Q: How does an antibody grip a mostly helical surface crowded with charges of both signs, with only a few greasy side chains among them? That is the problem posed by this site on large ribosomal subunit protein uL29 from the Parcubacteria group.

The target sequence is: MKMKELKEKSDAELGRLLAELQSQLQDHRFAAVGRRLTRVRELRTIRKDIARILYVRHERTLSGNGETAVR

The starting antibody Fv is: VH: EVQLVESGGGLVQPGGSLRLSCAASGFTISGKTMHWVRQAPGKGLEWVASIYTGDGDTSYADSVKGRFTISADTSKNTAYLQMNSLRAEDTAVYYCARGTYFYFGYWGQGTLVTVSS VL: DIQMTQSPSSLSASVGDRVTITCRASQSSDFSFAWYQQKPGKAPKLLIYSADLLQSGVPSRFSGSRSGTDFTLTISSLQPEDFATYYCQQHKNNRYTFGQGTKVEIK

In silico complex, binder last:
Amino acid sequence: MKMKELKEKSDAELGRLLAELQSQLQDHRFAAVGRRLTRVRELRTIRKDIARILYVRHERTLSGNGETAVR
Amino acid sequence: EVQLVESGGGLVQPGGSLRLSCAASGFTISGKTMHWVRQAPGKGLEWVASIYTGDGDTSYADSVKGRFTISADTSKNTAYLQMNSLRAEDTAVYYCARGTYFYFGYWGQGTLVTVSS
Amino acid sequence: DIQMTQSPSSLSASVGDRVTITCRASQSSDFSFAWYQQKPGKAPKLLIYSADLLQSGVPSRFSGSRSGTDFTLTISSLQPEDFATYYCQQHKNNRYTFGQGTKVEIK
């Protein structure tokens, strides 16, 4: 998933997506030998996107983009 | 292996009701977004409804809002579509789908709903 | 909701041809955009997500691109198994919209 796409999403949407990706990691099993590389790449992509979401949310907290109520 | 199996389709009269089921296997629907997408005979795809099973949040297409209710039972690993006040224009193959990001990554085989006098 | 105008509605092509299908969003800078393939009597299959990222298991002859509100699916060398109907899809604000579909037929 691209950073440009993630940066356009609301904090609520990113939080939901993060929870969904974490749920997908729990469901995954490593594949039979013949497809191992493809499934490793899928898991690596999910982990990378989780890190990207966490980065965007953290950046918004530091800049105040994530604040909704106070101030 | 991810699988989605729809059931509950059939013939129903206008104004009637029908409940569709989507049994999932190979993953847990807990913490996922589940969807219904329909396709009228010879026509294109139309998104119908979505539910995020983490908090029960739902979204509906305007064409079905107030008549259809999406729900999920995580203990049965099954999503549902309750369809009320059915109309002829609701005639379609109804697909269940699991969300992948903001997309429909996995689809069932579909179940046909026919609304006809 | 964003309206998706897909063109052409149908096309005829030969095996080996380069095929291009276009979807135009009525408005949006949102990159949440996908392409699906559907064969008769089958469920749709996700091909491209995030406008240009290839879904796992999809052949590399498929590619997606974006220019403003115009989204393009390209098949670099059409194969017999690629004769199908193709749909674009947009997501915004927890709602989903499909294009009208493009039927790719054998010439």

A: Every structure and binding effect here is computed, not measured. Numbering is sequential along each chain. Antibody residues are labelled heavy or light, and all others belong to the target. Each design is built from, and compared with, the best so far, the incumbent.

Q: What happens with heavy Y101M, light D52S and light S56D?

A: Heavy Tyr101 lies against target Met1, Leu17, Leu21 and Asp49, hydrogen-bonding to the last. Light Asp52 pairs with Lys2, and light Ser56 grazes Thr38. Predicted affinity is far lower, with no reliable placement of the antibody. Losing the ring or the salt bridge could be responsible.

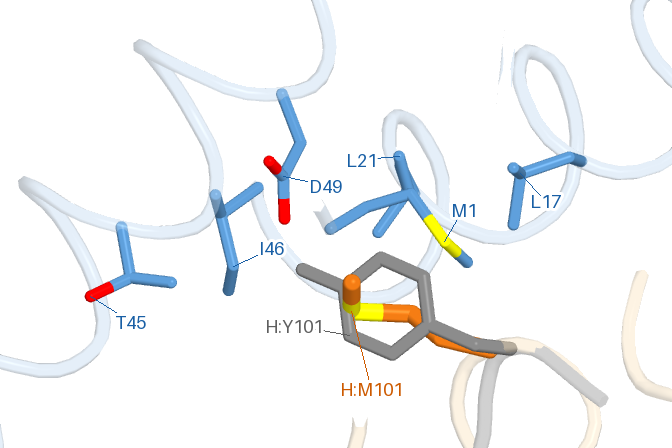
Heavy Y101M near target Met1, Leu17, Leu21 and Asp49, with the old side chain gray, the new one orange and target residues blue. Here and below, any dashes link polar atoms that lie close in one sampled model; some don't hold up in repeat predictions, and the text doesn't count them.

Q: And heavy K32N with light D30Q and S50R?

A: Heavy Lys32 touches Ser23 and Gln24, hydrogen-bonds to the former and forms a salt bridge with Asp27. Light Asp30 pairs with Lys9 but sits near Glu8, while light Ser50 hydrogen-bonds to Glu5. This design underperforms badly in silico, and its pose is uncertain. Disturbing three polar pairings at once may be too much.

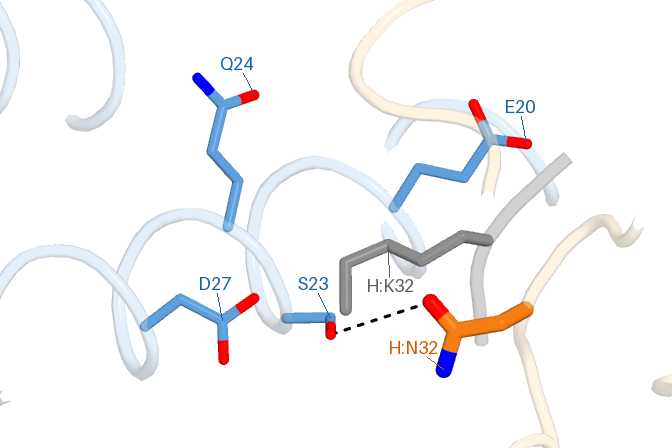
Heavy K32N beside target Ser23, Gln24 and Asp27.

Q: What about heavy F27V, heavy G99A and light S32G?

A: Heavy Phe27 and heavy Gly99 only brush Asp27 and Gln24, respectively, whereas light Ser32 hydrogen-bonds to both Glu5 and Lys9. The design is predicted to bind far worse. No dependable structure emerges, so the missing hydroxyl is only a suspect.

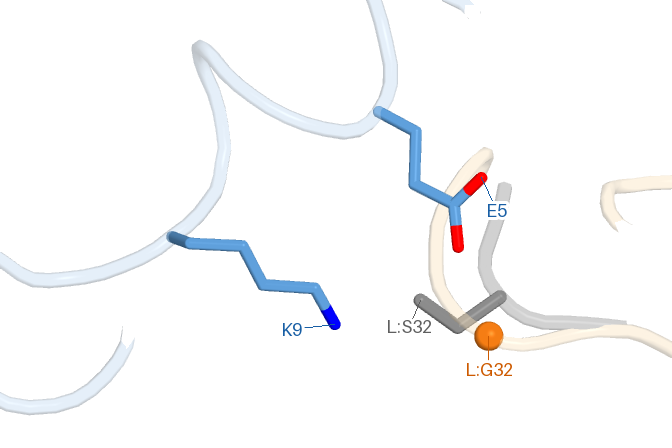
Light S32G, overlaid on the earlier pose, with target Glu5 and Lys9.

Q: How do heavy T33H and Y52Q fare?

A: Heavy Thr33 hydrogen-bonds to Glu20, and heavy Tyr52 rests on Arg16 and Glu20. The predicted effect is strongly negative. The binding geometry is unresolved, but both swaps plausibly disrupt the fit around Glu20.

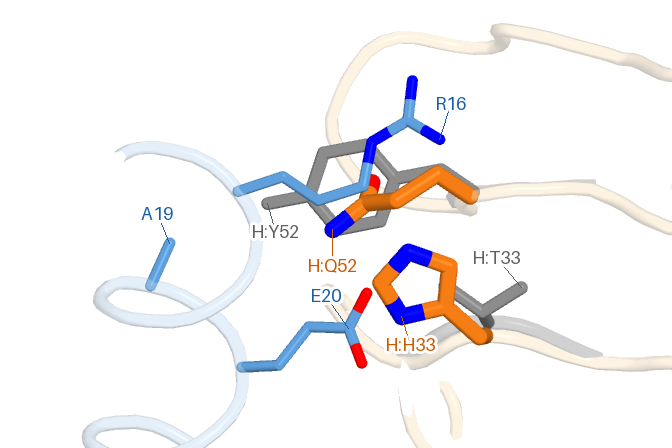
Heavy T33H and Y52Q, overlaid on the earlier pose, with target Arg16, Ala19 and Glu20.

Q: What comes of heavy T28Y, heavy Y52F and light F31Y?

A: Heavy Thr28 hardly reaches Asp27, and heavy Tyr52 covers Arg16 and Glu20. Light Phe31 lies on Lys4 and Glu5, with a backbone hydrogen bond to Glu8. Predicted affinity is higher, and this becomes the incumbent.

Heavy Tyr28 now leans on Asp27, and the other two rings keep their packing, though the Glu8 bond drops out. The added surface at heavy 28 may help, and the hydroxyl at heavy 52 seems dispensable, but no single swap can be credited.

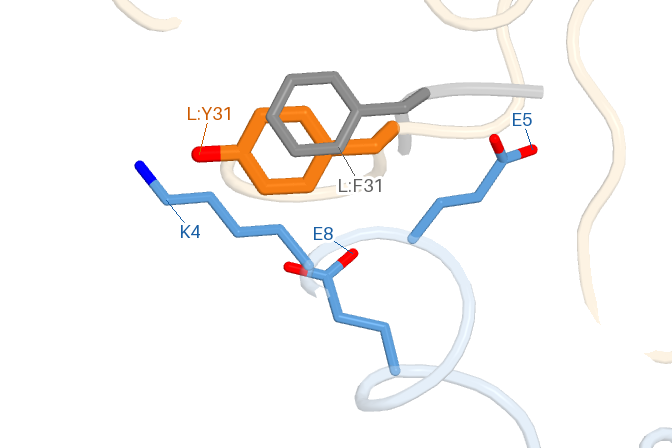
Light F31Y beside target Lys4, Glu5 and Glu8.

Q: What do heavy Y28D and light S32N do?

A: They replace the ring on Asp27 and the serine linking Glu5 and Lys9. The design underperforms in silico. Heavy Asp28 scarcely meets Asp27, and light Asn32 bonds only to Lys9. Lost packing, neighboring negative charges and the missing Glu5 bond could each contribute.

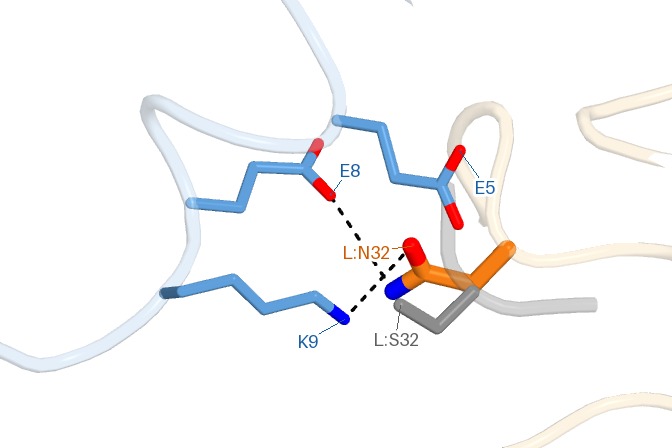
Light S32N among target Glu5, Glu8 and Lys9.

Q: Suppose heavy K32F joins light Y31K and S50M?

A: Heavy Lys32 engages Ser23, Gln24 and Asp27, light Tyr31 covers Lys4 and Glu5, and light Ser50 bonds to Glu5. Predicted affinity is much lower. Heavy Phe32 touches only Gln24, light Lys31 only Glu5, and light Met50 only Met1. Heavy Ser30 also loses its bond to Ser23, and light Asp52 its bridge to Lys2. Nonpolar contact seems a poor substitute for these polar pairings.

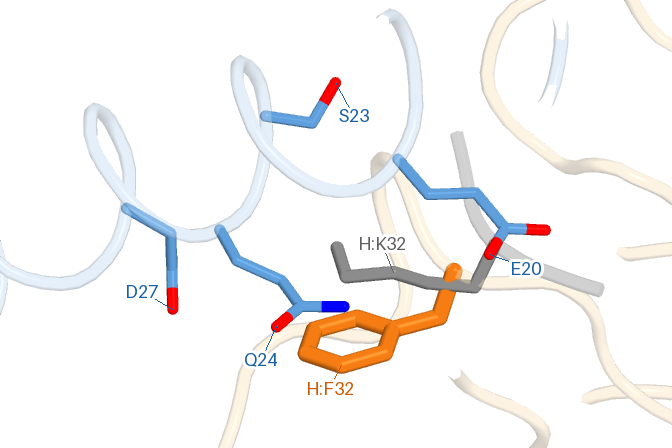
Heavy K32F beside target Ser23, Gln24 and Asp27.

Q: And heavy T33G with light S50N?

A: Both original hydroxyls bond to glutamates, heavy Thr33 to Glu20 and light Ser50 to Glu5. The predicted effect is negative. Light Asn50 keeps its bond, but heavy Gly33 nearly loses touch with Glu20, which is the likelier cost. New contacts from heavy Asp55 and heavy Asp57 to Arg16 apparently do not compensate.

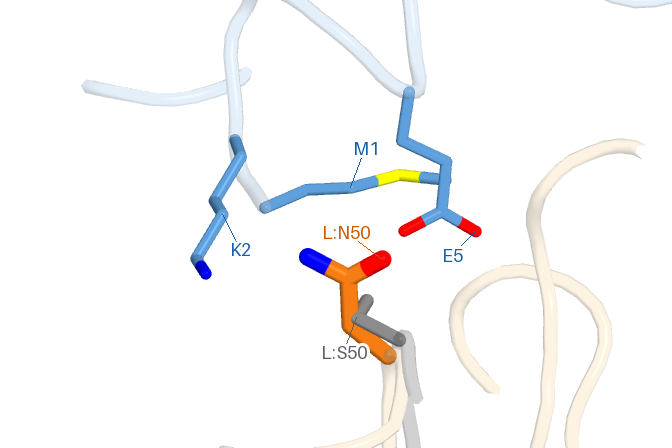
Light S50N near target Met1, Lys2 and Glu5.

Q: What about heavy F52L with light S32W and H91R?

A: Heavy Phe52 sits on Arg16 and Glu20, light Ser32 bonds to Glu5 and Lys9, and light His91 just skims Glu13 in the incumbent. This design is predicted to bind much worse and yields no trustworthy pose. Tryptophan may crowd a space suited to serine, though the other swaps could matter too.

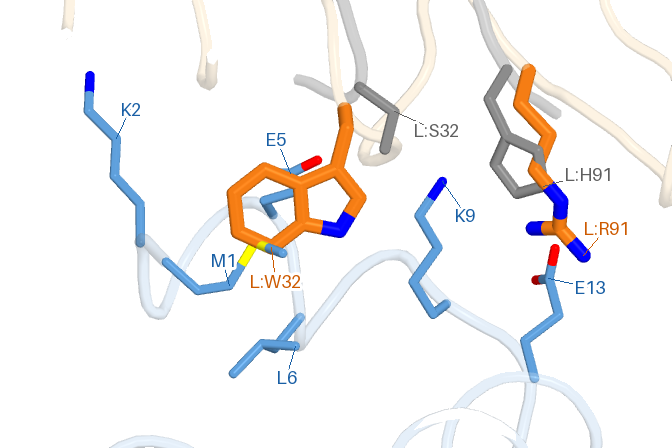
Light S32W and H91R, overlaid on the earlier pose, near target Glu5, Lys9 and Glu13.

Q: How about heavy F27Y and light N94Q?

A: Heavy Phe27 grazes Asp27, and light Asn94 hydrogen-bonds to Arg16. Predicted affinity is about the same, so the incumbent stays. Heavy Tyr27 has no lasting contact, and light Gln94 only brushes Glu13 and Arg16. A new backbone bond from light Asn93 to Glu13 may offset the loss.

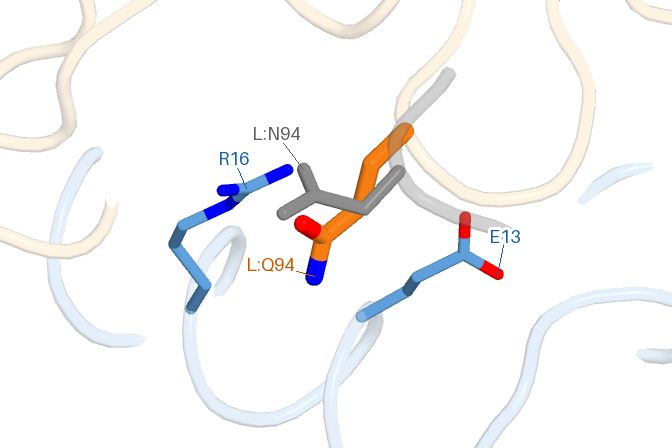
Light N94Q with target Glu13 and Arg16.

Q: What follows from heavy D57G and light L53I?

A: Heavy Asp57 forms a salt bridge with Arg16, and light Leu53 touches Lys2. The design outperforms the incumbent in silico and replaces it. Neither new residue holds a consistent contact, but heavy Phe52 gains packing against Ala19, and light Ser32 against Glu5. An exposed salt bridge can be worth little because water competes for both charges, yet the contacts do not fully explain this gain.

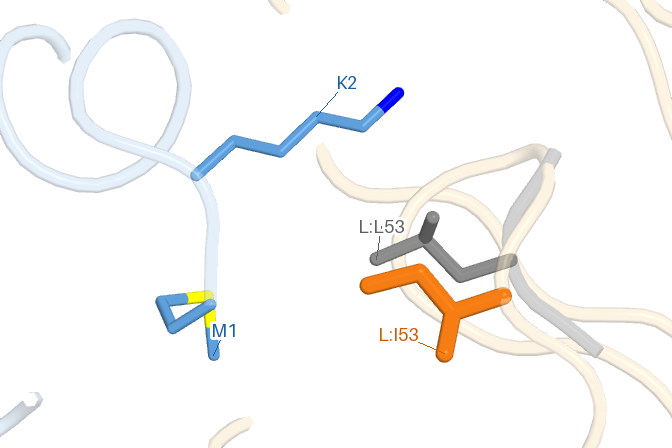
Light L53I beside target Met1 and Lys2.

Q: And heavy G57F alone?

A: Heavy Gly57 has no stable hold on the target. The predicted effect is positive, making this the incumbent. Heavy Phe57 lies against Arg16 and Arg71, while light Tyr31 gains contact with Glu8 and light Asn94 with Glu13. Here the credit belongs to one swap, probably because an aromatic face suits arginine's flat guanidinium group and hydrocarbon stem.

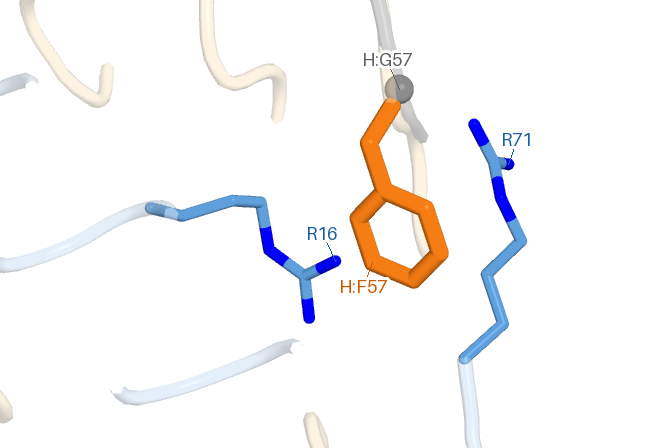
Heavy G57F with target Arg16 and Arg71.

Q: What do heavy Y101R and F102Y bring?

A: Heavy Tyr101 contacts Met1, Leu17, Leu21 and Asp49, and heavy Phe102 contacts Met1, Lys9 and Leu17. The design is predicted to bind worse. Heavy Arg101 gains a salt bridge to Asp49 but leaves Leu17, while heavy Tyr102 keeps its packing and bonds to the Glu13 backbone. The light chain loses backbone bonds to Lys2, Glu8 and Lys9. Added polarity apparently fails to repay a poorer fit around this greasy patch.

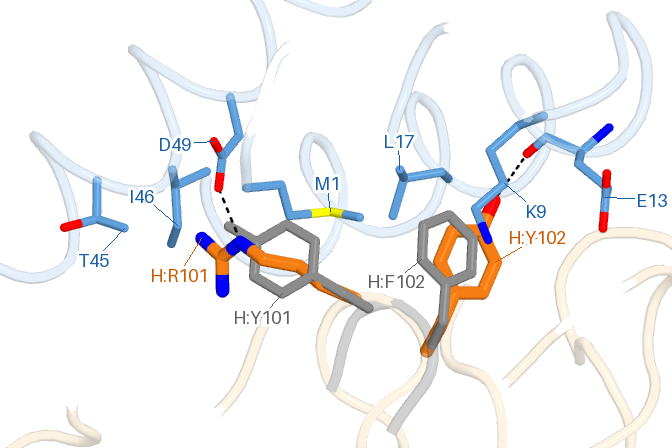
Heavy Y101R and F102Y near target Met1, Lys9, Glu13, Leu17 and Asp49.

Q: What does light S29G do?

A: Light Ser29 only skims Glu8. The predicted effect is roughly neutral, and the swap is not kept. Glycine skims Glu8 too. Light Tyr31 loses contacts with Lys4, Glu5 and Glu8, perhaps balanced by light Asp30 reaching Lys4 and light His91 bonding to Glu13.

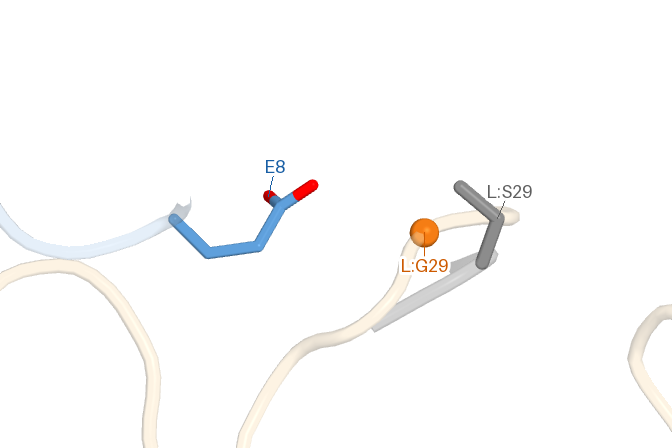
Light S29G near target Glu8.

Q: And heavy Y28W?

A: Heavy Tyr28 rests against Asp27. Predicted affinity is essentially unchanged, so tyrosine stays. Tryptophan meets the same residue, suggesting that the larger ring finds nothing more to cover.

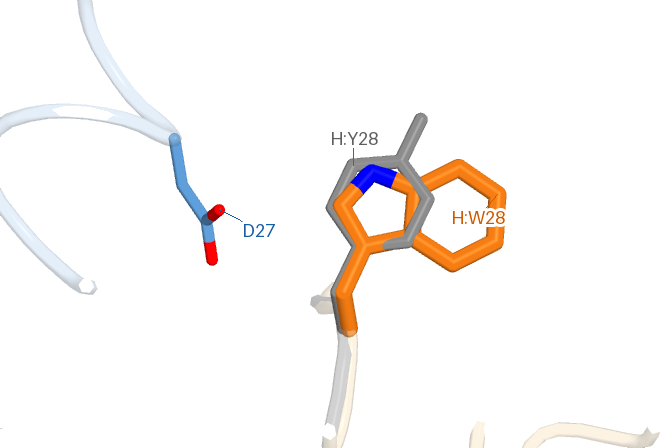
Heavy Y28W beside target Asp27.

Q: How does light D30N fare?

A: Light Asp30 sits close to the like-charged Glu8. The design performs about as well in silico as the incumbent, which stands. Asparagine removes the charge and makes only glancing contact, so any repulsion is probably mild.

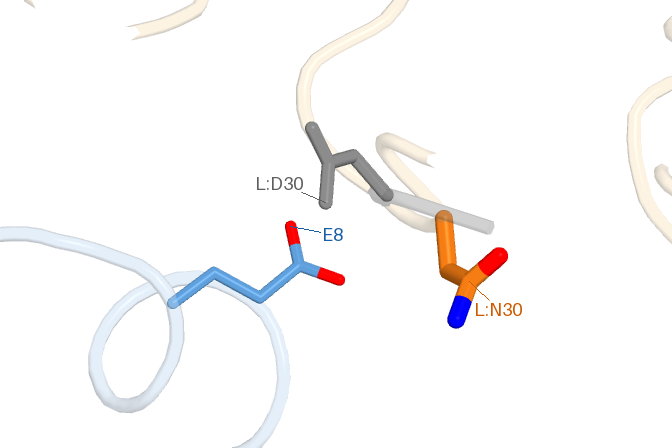
Light D30N beside target Glu8.

Q: What about light S32G by itself?

A: Light Ser32 hydrogen-bonds to Glu5 and Lys9 and nestles against Glu5. Predicted affinity is lower. Glycine offers just a backbone bond to Glu5. Light Ser50 and light His91 lose backbone bonds to Lys2 and Lys9, respectively, although heavy Phe102 gains contact with Glu13. The small hydroxyl, able to both donate and accept hydrogen bonds, seems well matched to these opposite charges.

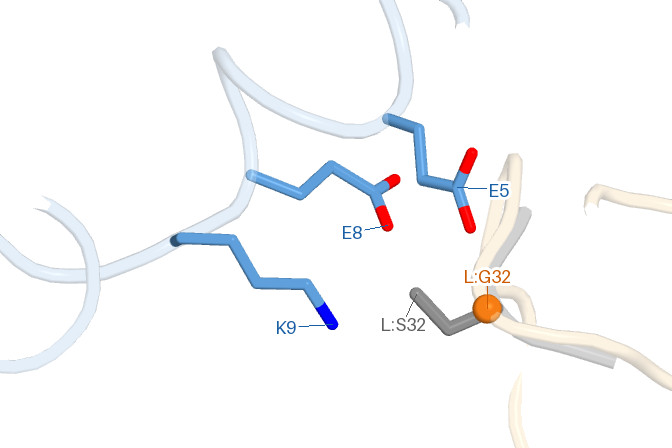
Light S32G among target Glu5, Glu8 and Lys9.

Q: And heavy F52E?

A: Heavy Phe52 spreads over Arg16, Ala19 and Glu20. The design is predicted to bind far worse, with no credible placement on the target. Glutamate probably gives up the ring's packing while bringing a negative charge beside Glu20.

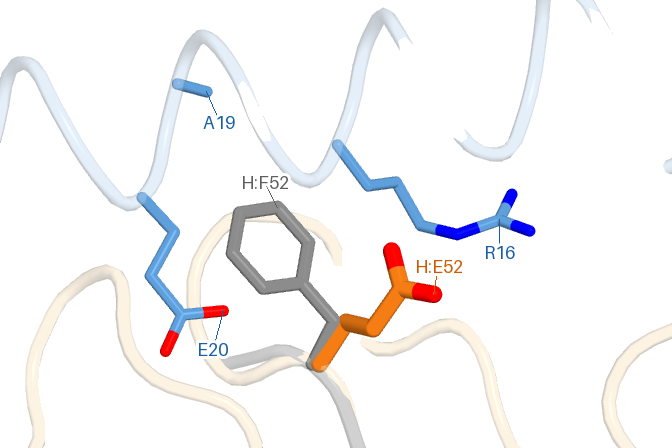
Heavy F52E, overlaid on the earlier pose, with target Arg16, Ala19 and Glu20.

Q: Which design is best overall?

A: It carries heavy T28Y, Y52F and D57F, the last by way of glycine, plus light F31Y and L53I. Its predicted affinity is far higher than the starting design's, and its interface is modelled with confidence.

Its sequence is: VH: EVQLVESGGGLVQPGGSLRLSCAASGFYISGKTMHWVRQAPGKGLEWVASIFTGDGFTSYADSVKGRFTISADTSKNTAYLQMNSLRAEDTAVYYCARGTYFYFGYWGQGTLVTVSS VL: DIQMTQSPSSLSASVGDRVTITCRASQSSDYSFAWYQQKPGKAPKLLIYSADILQSGVPSRFSGSRSGTDFTLTISSLQPEDFATYYCQQHKNNRYTFGQGTKVEIK

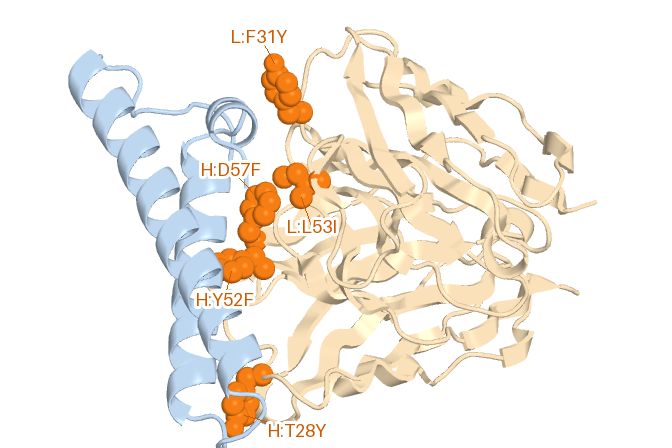
The whole final complex, with the target pale blue, the binder pale orange and side chains that differ from the start as orange spheres.

Q: So what does this target want from a binder?

A: The predictions favor aromatic rings, on charged side chains as well as greasy ones. Heavy Tyr101 and heavy Phe102 cover the patch around Met1 and Leu17, while heavy Phe52 and heavy Phe57 share Arg16. Heavy Tyr28 and light Tyr31 add packing, though their separate contributions are unknown.

They also favor well-matched polar groups: serine at light 32 for Glu5 and Lys9, a small hydrogen-bonding residue at light 50 for Glu5, threonine at heavy 33 for Glu20, lysine at heavy 32 for Asp27, and aspartate at light 52 for Lys2. Of these, only light 32 is tested alone.

They disfavor glutamate at heavy 52 and glycine at light 32. With less certainty, because the swaps come in groups, they also argue against replacing the ring at heavy 101 or putting bulky side chains at light 32 and light 50.